# Fitting a minibinder to a Rieske domain protein from Pseudonocardiaceae

This site posed a problem of mixed chemistry. A cluster of arginines lay beside a nonpolar patch formed by a tryptophan, valines and a proline. Arginine can pair with acids, donate hydrogen bonds or lie flat against a ring, whereas a nonpolar patch generally calls for a close fit that excludes water. A 69-residue minibinder had to accommodate both on a Rieske domain-containing protein from Pseudonocardiaceae.

Target sequence: METTRWVATVPFADLARRRRLRVEVDGRPVALFLAGDRVVALDDVCIHKGRSLARGVLWQGRVVCPAHQWAFDPVTGRADGRDECQPVHDVRVVDGVIHVDALPRTQEEN

Starting binder sequence: NRNERIHDEVKRRRERLMKEKGIKGSFILMLEGNRIRFEFFGMSDSEKEEMNDDMFDIMHDVIAEFEAQ

Co-folded model of the target and the binder:
């Protein structure tokens, strides 16, 4: 059984309106995107060049970093065409508020 | 099609923004499948960085507007 640490962040309505947001989760920046009805959460600091993913776009199911347009699968964190993975976080909406698990999901290797 | 309409609207907003800011140069945007590619030409490094950030904001706004329809 995995240990979790749920942190309340922002109202879902704020993400529904803006469709991308940067939040702080235990002192770490996390990028939130709304993909259809699904809230997805990734570390905000892109693993490639450290740019903010919350300043990127969600295009055709990928979070695209504004630096060199690295594209990440927001569910797995995997960078398209690469072995690297961006840390991702579980999310849930409780009483209209987005909660983020501050502990990133364990990523499988290769 | 939808990707062409998004591309055209992003282009229109970018051109307006460059005029408002007095930035000259050219820009290539490619939206093919799930790939996005930007290239800026004829701009200083600081102009490129500013335009890149603005382009992602424009892209975000346009995509969100089309998806809400």
């Amino acid at each position: 059984m995995e240990t979790t640490r749920w942190v309340a962040t922002v109202p879902f309505a704020d993400l529904a309106r803006r469709r991308r947001l940067r939040v702080e989760v235990d002192g770490r920046p996390v990028a939130l995107f709304l993909a259809g009805d699904r809230v997805v959460a990734l570390d905000d600091v892109c693993i490639h060049k450290g740019r903010s993913l919350a300043r990127g776009v969600l295009w055709q199911g990928r979070v695209v970093c504004p630096a060199h347009q690295w594209a990440f699968d927001p569910v797995t964190g995997r960078a398209d065409g690469r072995d690297e993975c961006q840390p991702v976080h579980d999310v849930r909406v409780v009483d209209g508020v987005i909660h983020v698990d501050a502990l990133p999901r364990t990523q499988e290797e290769n | 099609n939808r990707n062409e309409r998004i591309h055209d609207e992003v282009k229109r907003r970018r051109e307006r923004l460059m005029k408002e800011k007095g930035i000259k140069g050219s820009f290539i945007l490619m939206l093919e499948g799930n790939r996005i590619r930007f290239e800026f030409f004829g701009m200083s490094d600081s102009e490129k960085e500013e335009m890149n950030d603005d382009m992602f904001d424009i892209m975000h706004d346009v995509i969100a507007e089309f998806e809400a329809q």

All structures were computed, and every change in binding reflects how a structure prediction model scored the interface, with nothing measured. Each mutant was made from the working design, the best one up to that point, and compared with it.

In the starting model, the binder's Asn3, Ile6, Leu31, Ile36 and Ile63 surrounded target Trp59, which also formed a hydrogen bond with the backbone of binder Gly33. The binder's second helix laid Phe56 on the nonpolar patch and presented Asp53, Asp57, His60 and Glu67 to the arginines.

## The two helices

The first mutant combined Glu4→Arg, Arg14→Gln and Leu17→Ala, and it ranked far worse. None of these residues in the binder's first helix had touched the target consistently, yet the model could no longer place the binder with confidence. Direct contacts offered no explanation. Added positive charge near an arginine-rich surface, or poorer internal packing with alanine, may have contributed.

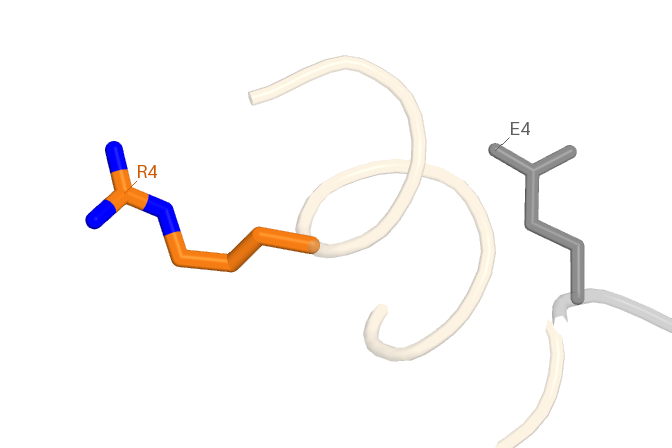
Glu4→Arg overlaid on the earlier pose, with the old side chain gray and the new one orange; target residues, blue in the close-ups, were too distant to be drawn here. In every panel, a dashed line is a polar contact in that particular model; only those that persist from model to model count as bonds in the text.

With Phe56→His and His60→Gln in the second helix, the design was expected to be a weaker binder. Phe56 had covered target Gly56, Val57, Val64, Cys65 and Pro66, while His60 had rested against target Arg19 and Arg20 and hydrogen-bonded to the backbone of Arg18. The mutant had no reliable pose. A smaller, more polar ring plausibly suited the nonpolar patch less well, although either swap could have been responsible.

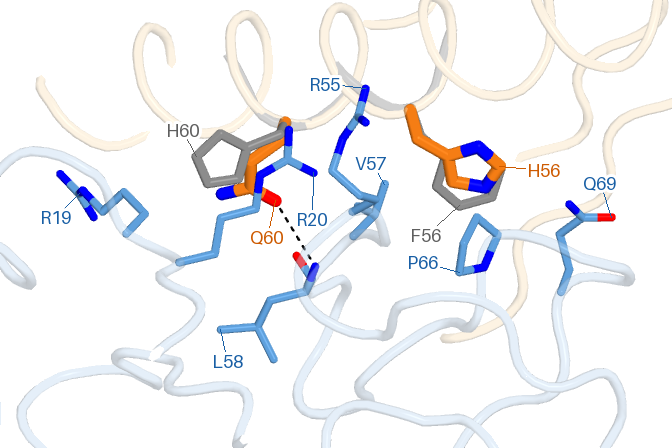
Phe56→His and His60→Gln with target Arg19, Arg20, Arg55, Val57, Leu58, Pro66 and Gln69.

The pairing of Asp53→Glu with His60→Asp was inferior by the score. The longer acid at binder position 53 traded a salt bridge with target Arg51 for one with Arg55. Asp60 formed salt bridges with target Arg19 and Arg20, but gave up histidine's hydrogen bond to the Arg18 backbone and its packing against Arg19. Exposed ion pairs compete with water, so they may have been poor compensation for the fit of the ring.

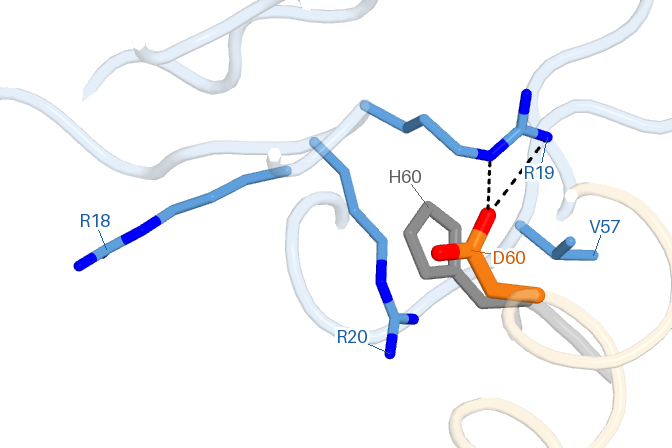
His60→Asp beside target Arg18, Arg19, Arg20 and Val57.

## Around the target's tryptophan

Gly33→Asn together with His60→Tyr ranked much worse, and the binder's placement became uncertain. Gly33 sat in the binder loop whose backbone hydrogen-bonded to target Trp59. Glycine allows turns that other residues adopt with difficulty, so asparagine may have strained this loop. Tyrosine could equally have been too large for histidine's place beside the arginines.

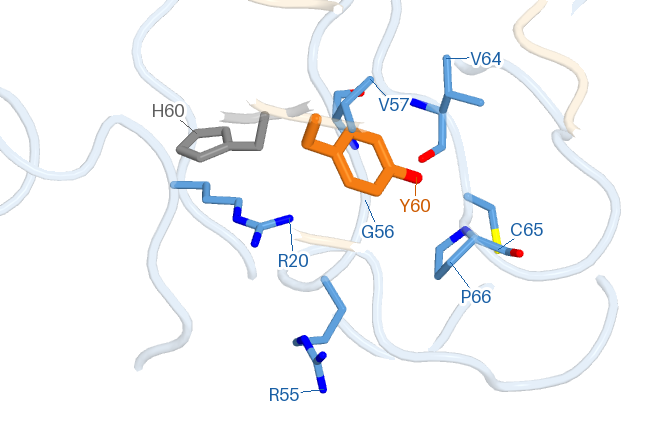
His60→Tyr superposed on the earlier pose, with target Arg20, Arg55, Gly56, Val57, Val64, Cys65 and Pro66.

A mutant carrying Ile36→Val and Glu67→Phe was expected to be a far weaker binder. Ile36, on the binder's second strand, had nestled against target Trp59 and Val64, and Glu67, near the end of the second helix, had paired with target Arg19. No dependable pose emerged. Valine shortened a nonpolar contact and phenylalanine removed a complementary charge, but their separate costs were unknown.

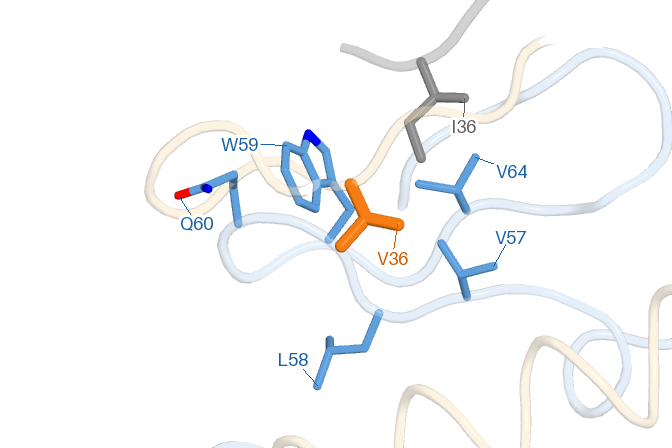
Ile36→Val placed on the earlier pose near target Val57, Leu58, Trp59, Gln60 and Val64.

## The nonpolar patch and its rim

Combining Asn3→Gln, Val10→Ile and Asp53→Phe gave a design far inferior by the score. Binder Asn3 had touched target Trp59, Val10 had no lasting target contact, and Asp53 had formed the salt bridge with target Arg51. Phenylalanine could not keep that bridge, and the other swaps added bulk to the first helix. Because the model settled on no convincing arrangement, this was not a verdict on rings at position 53.

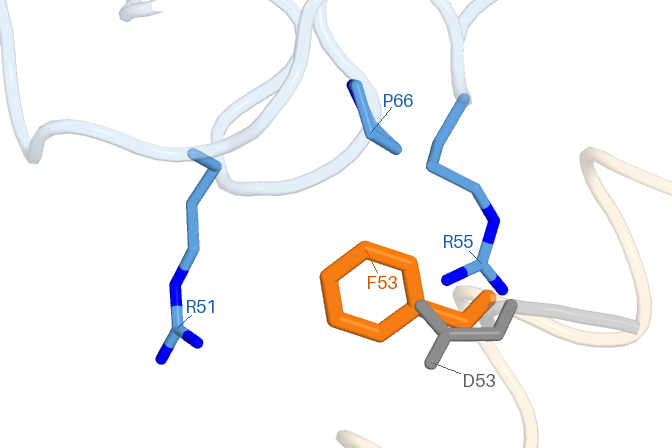
Asp53→Phe with target Arg51, Arg55 and Pro66.

Ile36→Lys, Phe56→Arg and Glu67→Pro, made together, ranked far worse and left the pose unresolved. Two nonpolar binder residues that had covered target Trp59, Val64 and their neighbors became positively charged, probably a poor match for a greasy surface bordered by arginines. Proline also removed the acid that had paired with target Arg19 and may have disturbed the end of the helix.

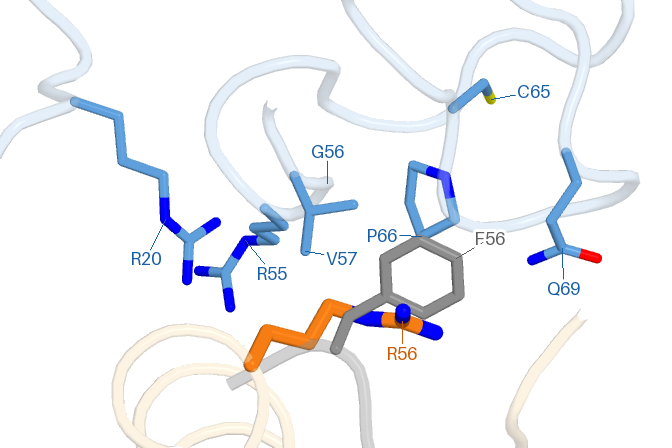
Phe56→Arg among target Arg20, Arg55, Gly56, Val57, Cys65, Pro66 and Gln69.

With Phe38→Met and Asn52→Gln, the design was expected to be a stronger binder. On the second strand, Phe38 had only grazed target Gln69, whereas Met38 lay against it and made a backbone hydrogen bond to it. In the second helix, Asn52 had hydrogen-bonded to the backbone of target Pro66; the longer Gln52 reached target Arg51 instead and rested on Pro66.

Binder Ile36 also gained contact with target Gln69, and binder Asp53 with target Arg55. The flexible methionine may have let the strand settle closer, though neither swap was tested alone. Both were carried into the working design.

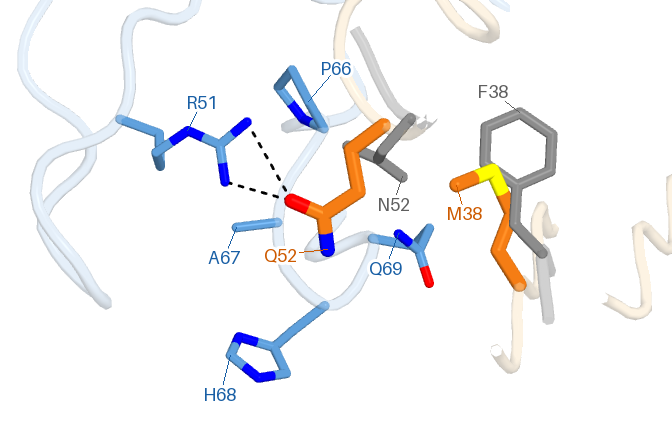
Asn52→Gln and Phe38→Met with target Arg51, Pro66, Ala67, His68 and Gln69.

Adding Arg14→Gln, Leu17→Phe and Asp53→Tyr produced a mutant that was superior by the score. Binder positions 14 and 17 stayed clear of the target. Asp53 had by then been forming salt bridges with both target Arg51 and Arg55, and tyrosine replaced these with packing against both arginines and Pro66. Binder Met59 came into contact with target Val57, while binder Gln52 slipped off target Pro66.

A broad ring can lie along arginine side chains and against proline, which may have outweighed the lost charge, but the first-helix swaps could also have helped. All three entered the working design, including the Arg14→Gln seen in the first mutant.

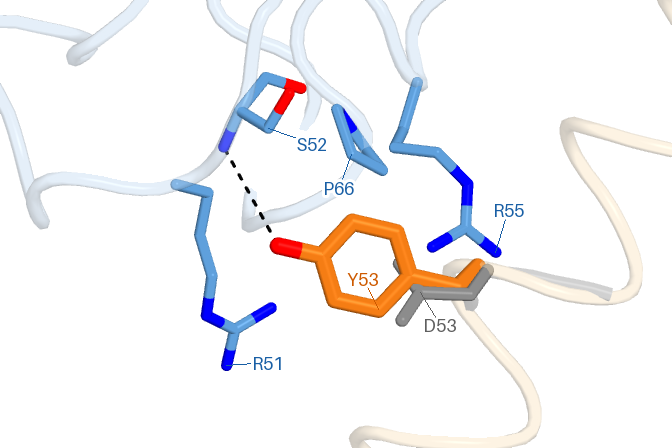
Asp53→Tyr next to target Arg51, Ser52, Arg55 and Pro66.

## The second strand and the neighboring helix

The combination of Met38→Arg, Gln52→Arg and Glu67→Pro ranked far worse. Binder Arg38 lost methionine's backbone hydrogen bond and packing with target Gln69, and only skimmed the surface. Binder Arg52 touched target Ala67 and hydrogen-bonded to its backbone, but put a positive charge beside target Arg51, glutamine's former partner. Pro67 lost the salt bridge to target Arg19, and binder Glu49 no longer leaned on target Arg51. Repulsion and lost polar contacts probably acted together.

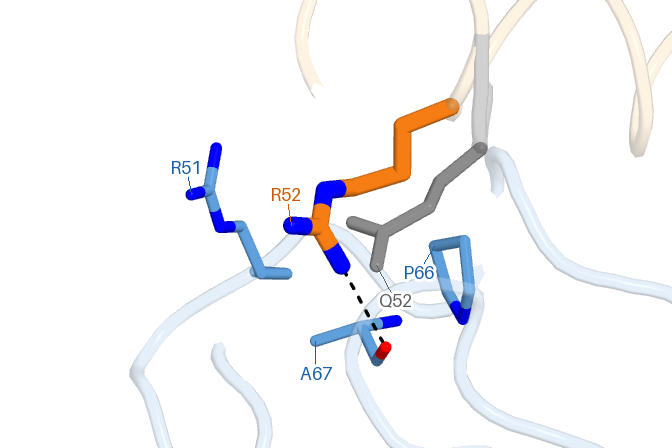
Gln52→Arg near target Arg51, Pro66 and Ala67.

Phe40→Leu with Asp45→Glu ranked better. Neither binder position, one on the second strand and one in the second helix, had a persistent target contact before or after. Binder Tyr53 gained packing on target Ser52, while Met38 lost its packing on target Gln69 and Phe56 its contact with target Cys65. These shifts did not readily explain the gain, which may have come from adjustments within the binder. The working design took on both swaps.

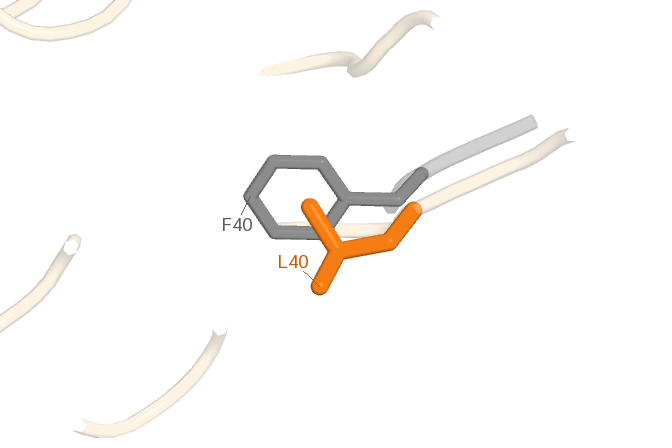
Phe40→Leu, with no target residue near enough to appear.

## Facing the arginines

After Arg37→Lys and Asp57→Ser, the design was expected to be a much weaker binder. Position 37, on the binder's second strand, brushed target Gln69 with either side chain. Asp57, however, had formed salt bridges with target Arg20 and Arg55, and the short, neutral serine scarcely reached Arg20. Binder Tyr53 also lost its hold on target Ser52 and its packing on Arg51. Binder Met38 and Phe56 regained their earlier packing, evidently without making up for this. The missing acid was the likelier cause.

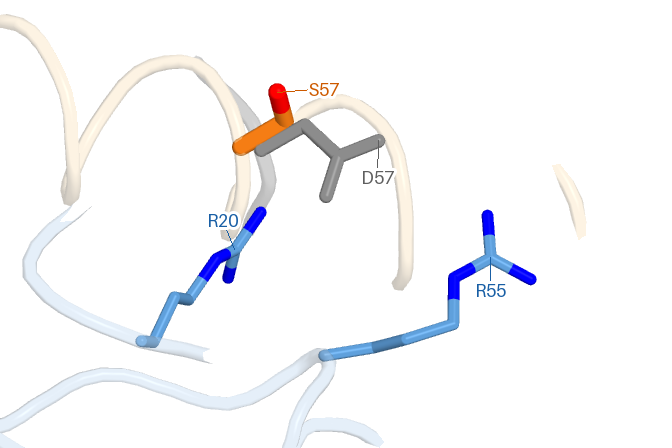
Asp57→Ser facing target Arg20 and Arg55.

A mutant with Arg37→Tyr, Tyr53→Phe and His60→Asn was inferior by the score. Binder position 37 again stayed marginal. Phe53 preserved the packing on target Arg51, Ser52, Arg55 and Pro66, but lacked tyrosine's hydrogen bonds to Arg51 and the Ser52 backbone. Asn60 still touched target Arg20 while losing Arg19 and the bond to the Arg18 backbone. A ring alone thus fitted at position 53, and the decline might have come from the missing hydroxyl, the missing histidine or both.

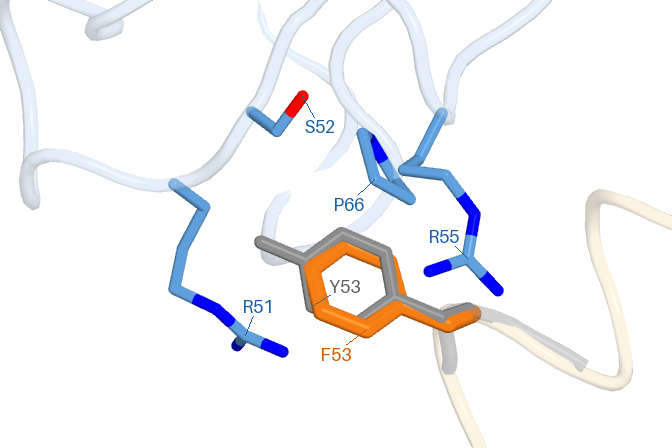
Tyr53→Phe against target Arg51, Ser52, Arg55 and Pro66.

## The center of the interface

Asn3→Asp, Gln52→Arg and Phe56→Asp jointly ranked far worse, with no trustworthy pose. In the working design, binder Asn3 had touched target Trp59 and hydrogen-bonded to target Gln60, and binder Gln52 had bonded to target Arg51 and the Ala67 backbone. Aspartate at binder position 56 put a small, charged group where a ring had covered the patch, which probably cost both contact area and hydration. Arginine at 52 may again have been repelled by target Arg51.

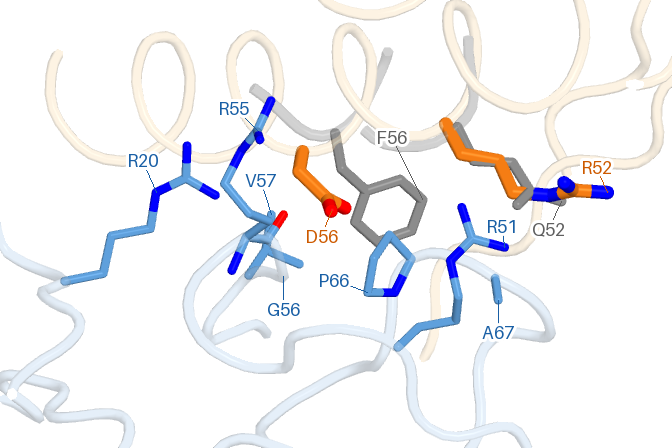
Phe56→Asp and Gln52→Arg set onto the earlier pose, with target Arg20, Arg51, Arg55, Gly56, Val57, Pro66 and Ala67.

Changing the second strand with Arg35→His, Ile36→Met and Met38→Lys made the design far inferior by the score. Binder position 35 lost its faint contact with target Trp59. Met36 kept target Gln69 but left Trp59 and Val64, and Lys38 lost the backbone hydrogen bond to Gln69. The hydrogen bond from binder Gly33 to target Trp59 disappeared too, as did the bond from binder Asn3 and the packing of binder Asn34 with target Gln60. This suggested that the strand and loop had shifted together.

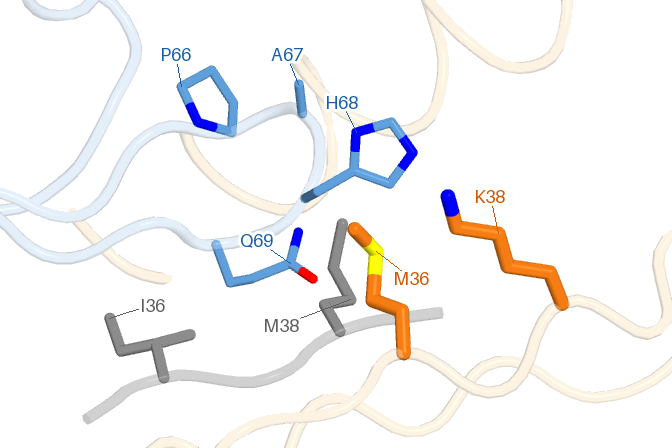
Ile36→Met and Met38→Lys, with the old binder overlaid on the new pose near target Pro66, Ala67, His68 and Gln69.

With Arg37→His and Phe56→Ile, the design was expected to be a far weaker binder. Position 37 remained at the fringe of target Gln69. Ile56 kept contact with target Gly56 and Pro66 but missed Val57, Val64 and Gln69, all of which phenylalanine had reached. Binder Gln52 lost its hydrogen bond to target Arg51, and binder Tyr53 came away from target Ser52. Being nonpolar apparently did not suffice at position 56; the ring's reach and flat shape seemed to matter.

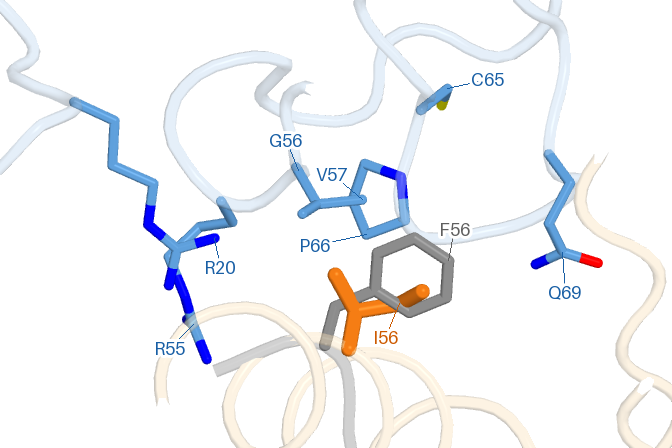
Phe56→Ile with target Arg20, Arg55, Gly56, Val57, Cys65, Pro66 and Gln69.

## What the target wanted

The best design overall carried Arg14→Gln, Leu17→Phe, Phe38→Met, Phe40→Leu, Asp45→Glu, Asn52→Gln and Asp53→Tyr. It ranked far better than the start, and its interface was predicted with confidence.

Final binder sequence: NRNERIHDEVKRRQERFMKEKGIKGSFILMLEGNRIRMELFGMSESEKEEMQYDMFDIMHDVIAEFEAQ

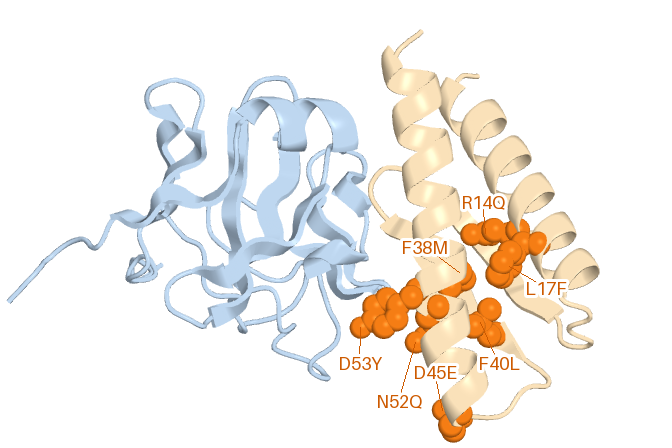
The final complex, with the target pale blue, the binder pale orange and the side chains that differ from the start as orange spheres.

Because swaps always came in groups, the preferences at single positions remained inferences. At the center, the predictions favored a broad nonpolar ring, binder Phe56, over target Val57, Val64 and Pro66. They also favored keeping target Trp59 enclosed by binder Ile36 and its neighbors Asn3, Ile6, Leu31 and Ile63, with Gly33 in the loop. Flexible, uncharged Met38 suited the strand beside target Gln69.

Along the arginines, the predictions favored a mixture of side chains. Binder Asp57 supplied an acid for target Arg20 and Arg55, and Glu67 one for Arg19. Binder Tyr53 and His60 offered rings that both packed and hydrogen-bonded, and Gln52 a neutral partner for target Arg51. The modelled results argued against positive charge at binder positions 36, 38, 52 and 56, smaller or polar replacements for Phe56, removal of the acids at 57 and 67, and trading His60 away simply to gain salt bridges.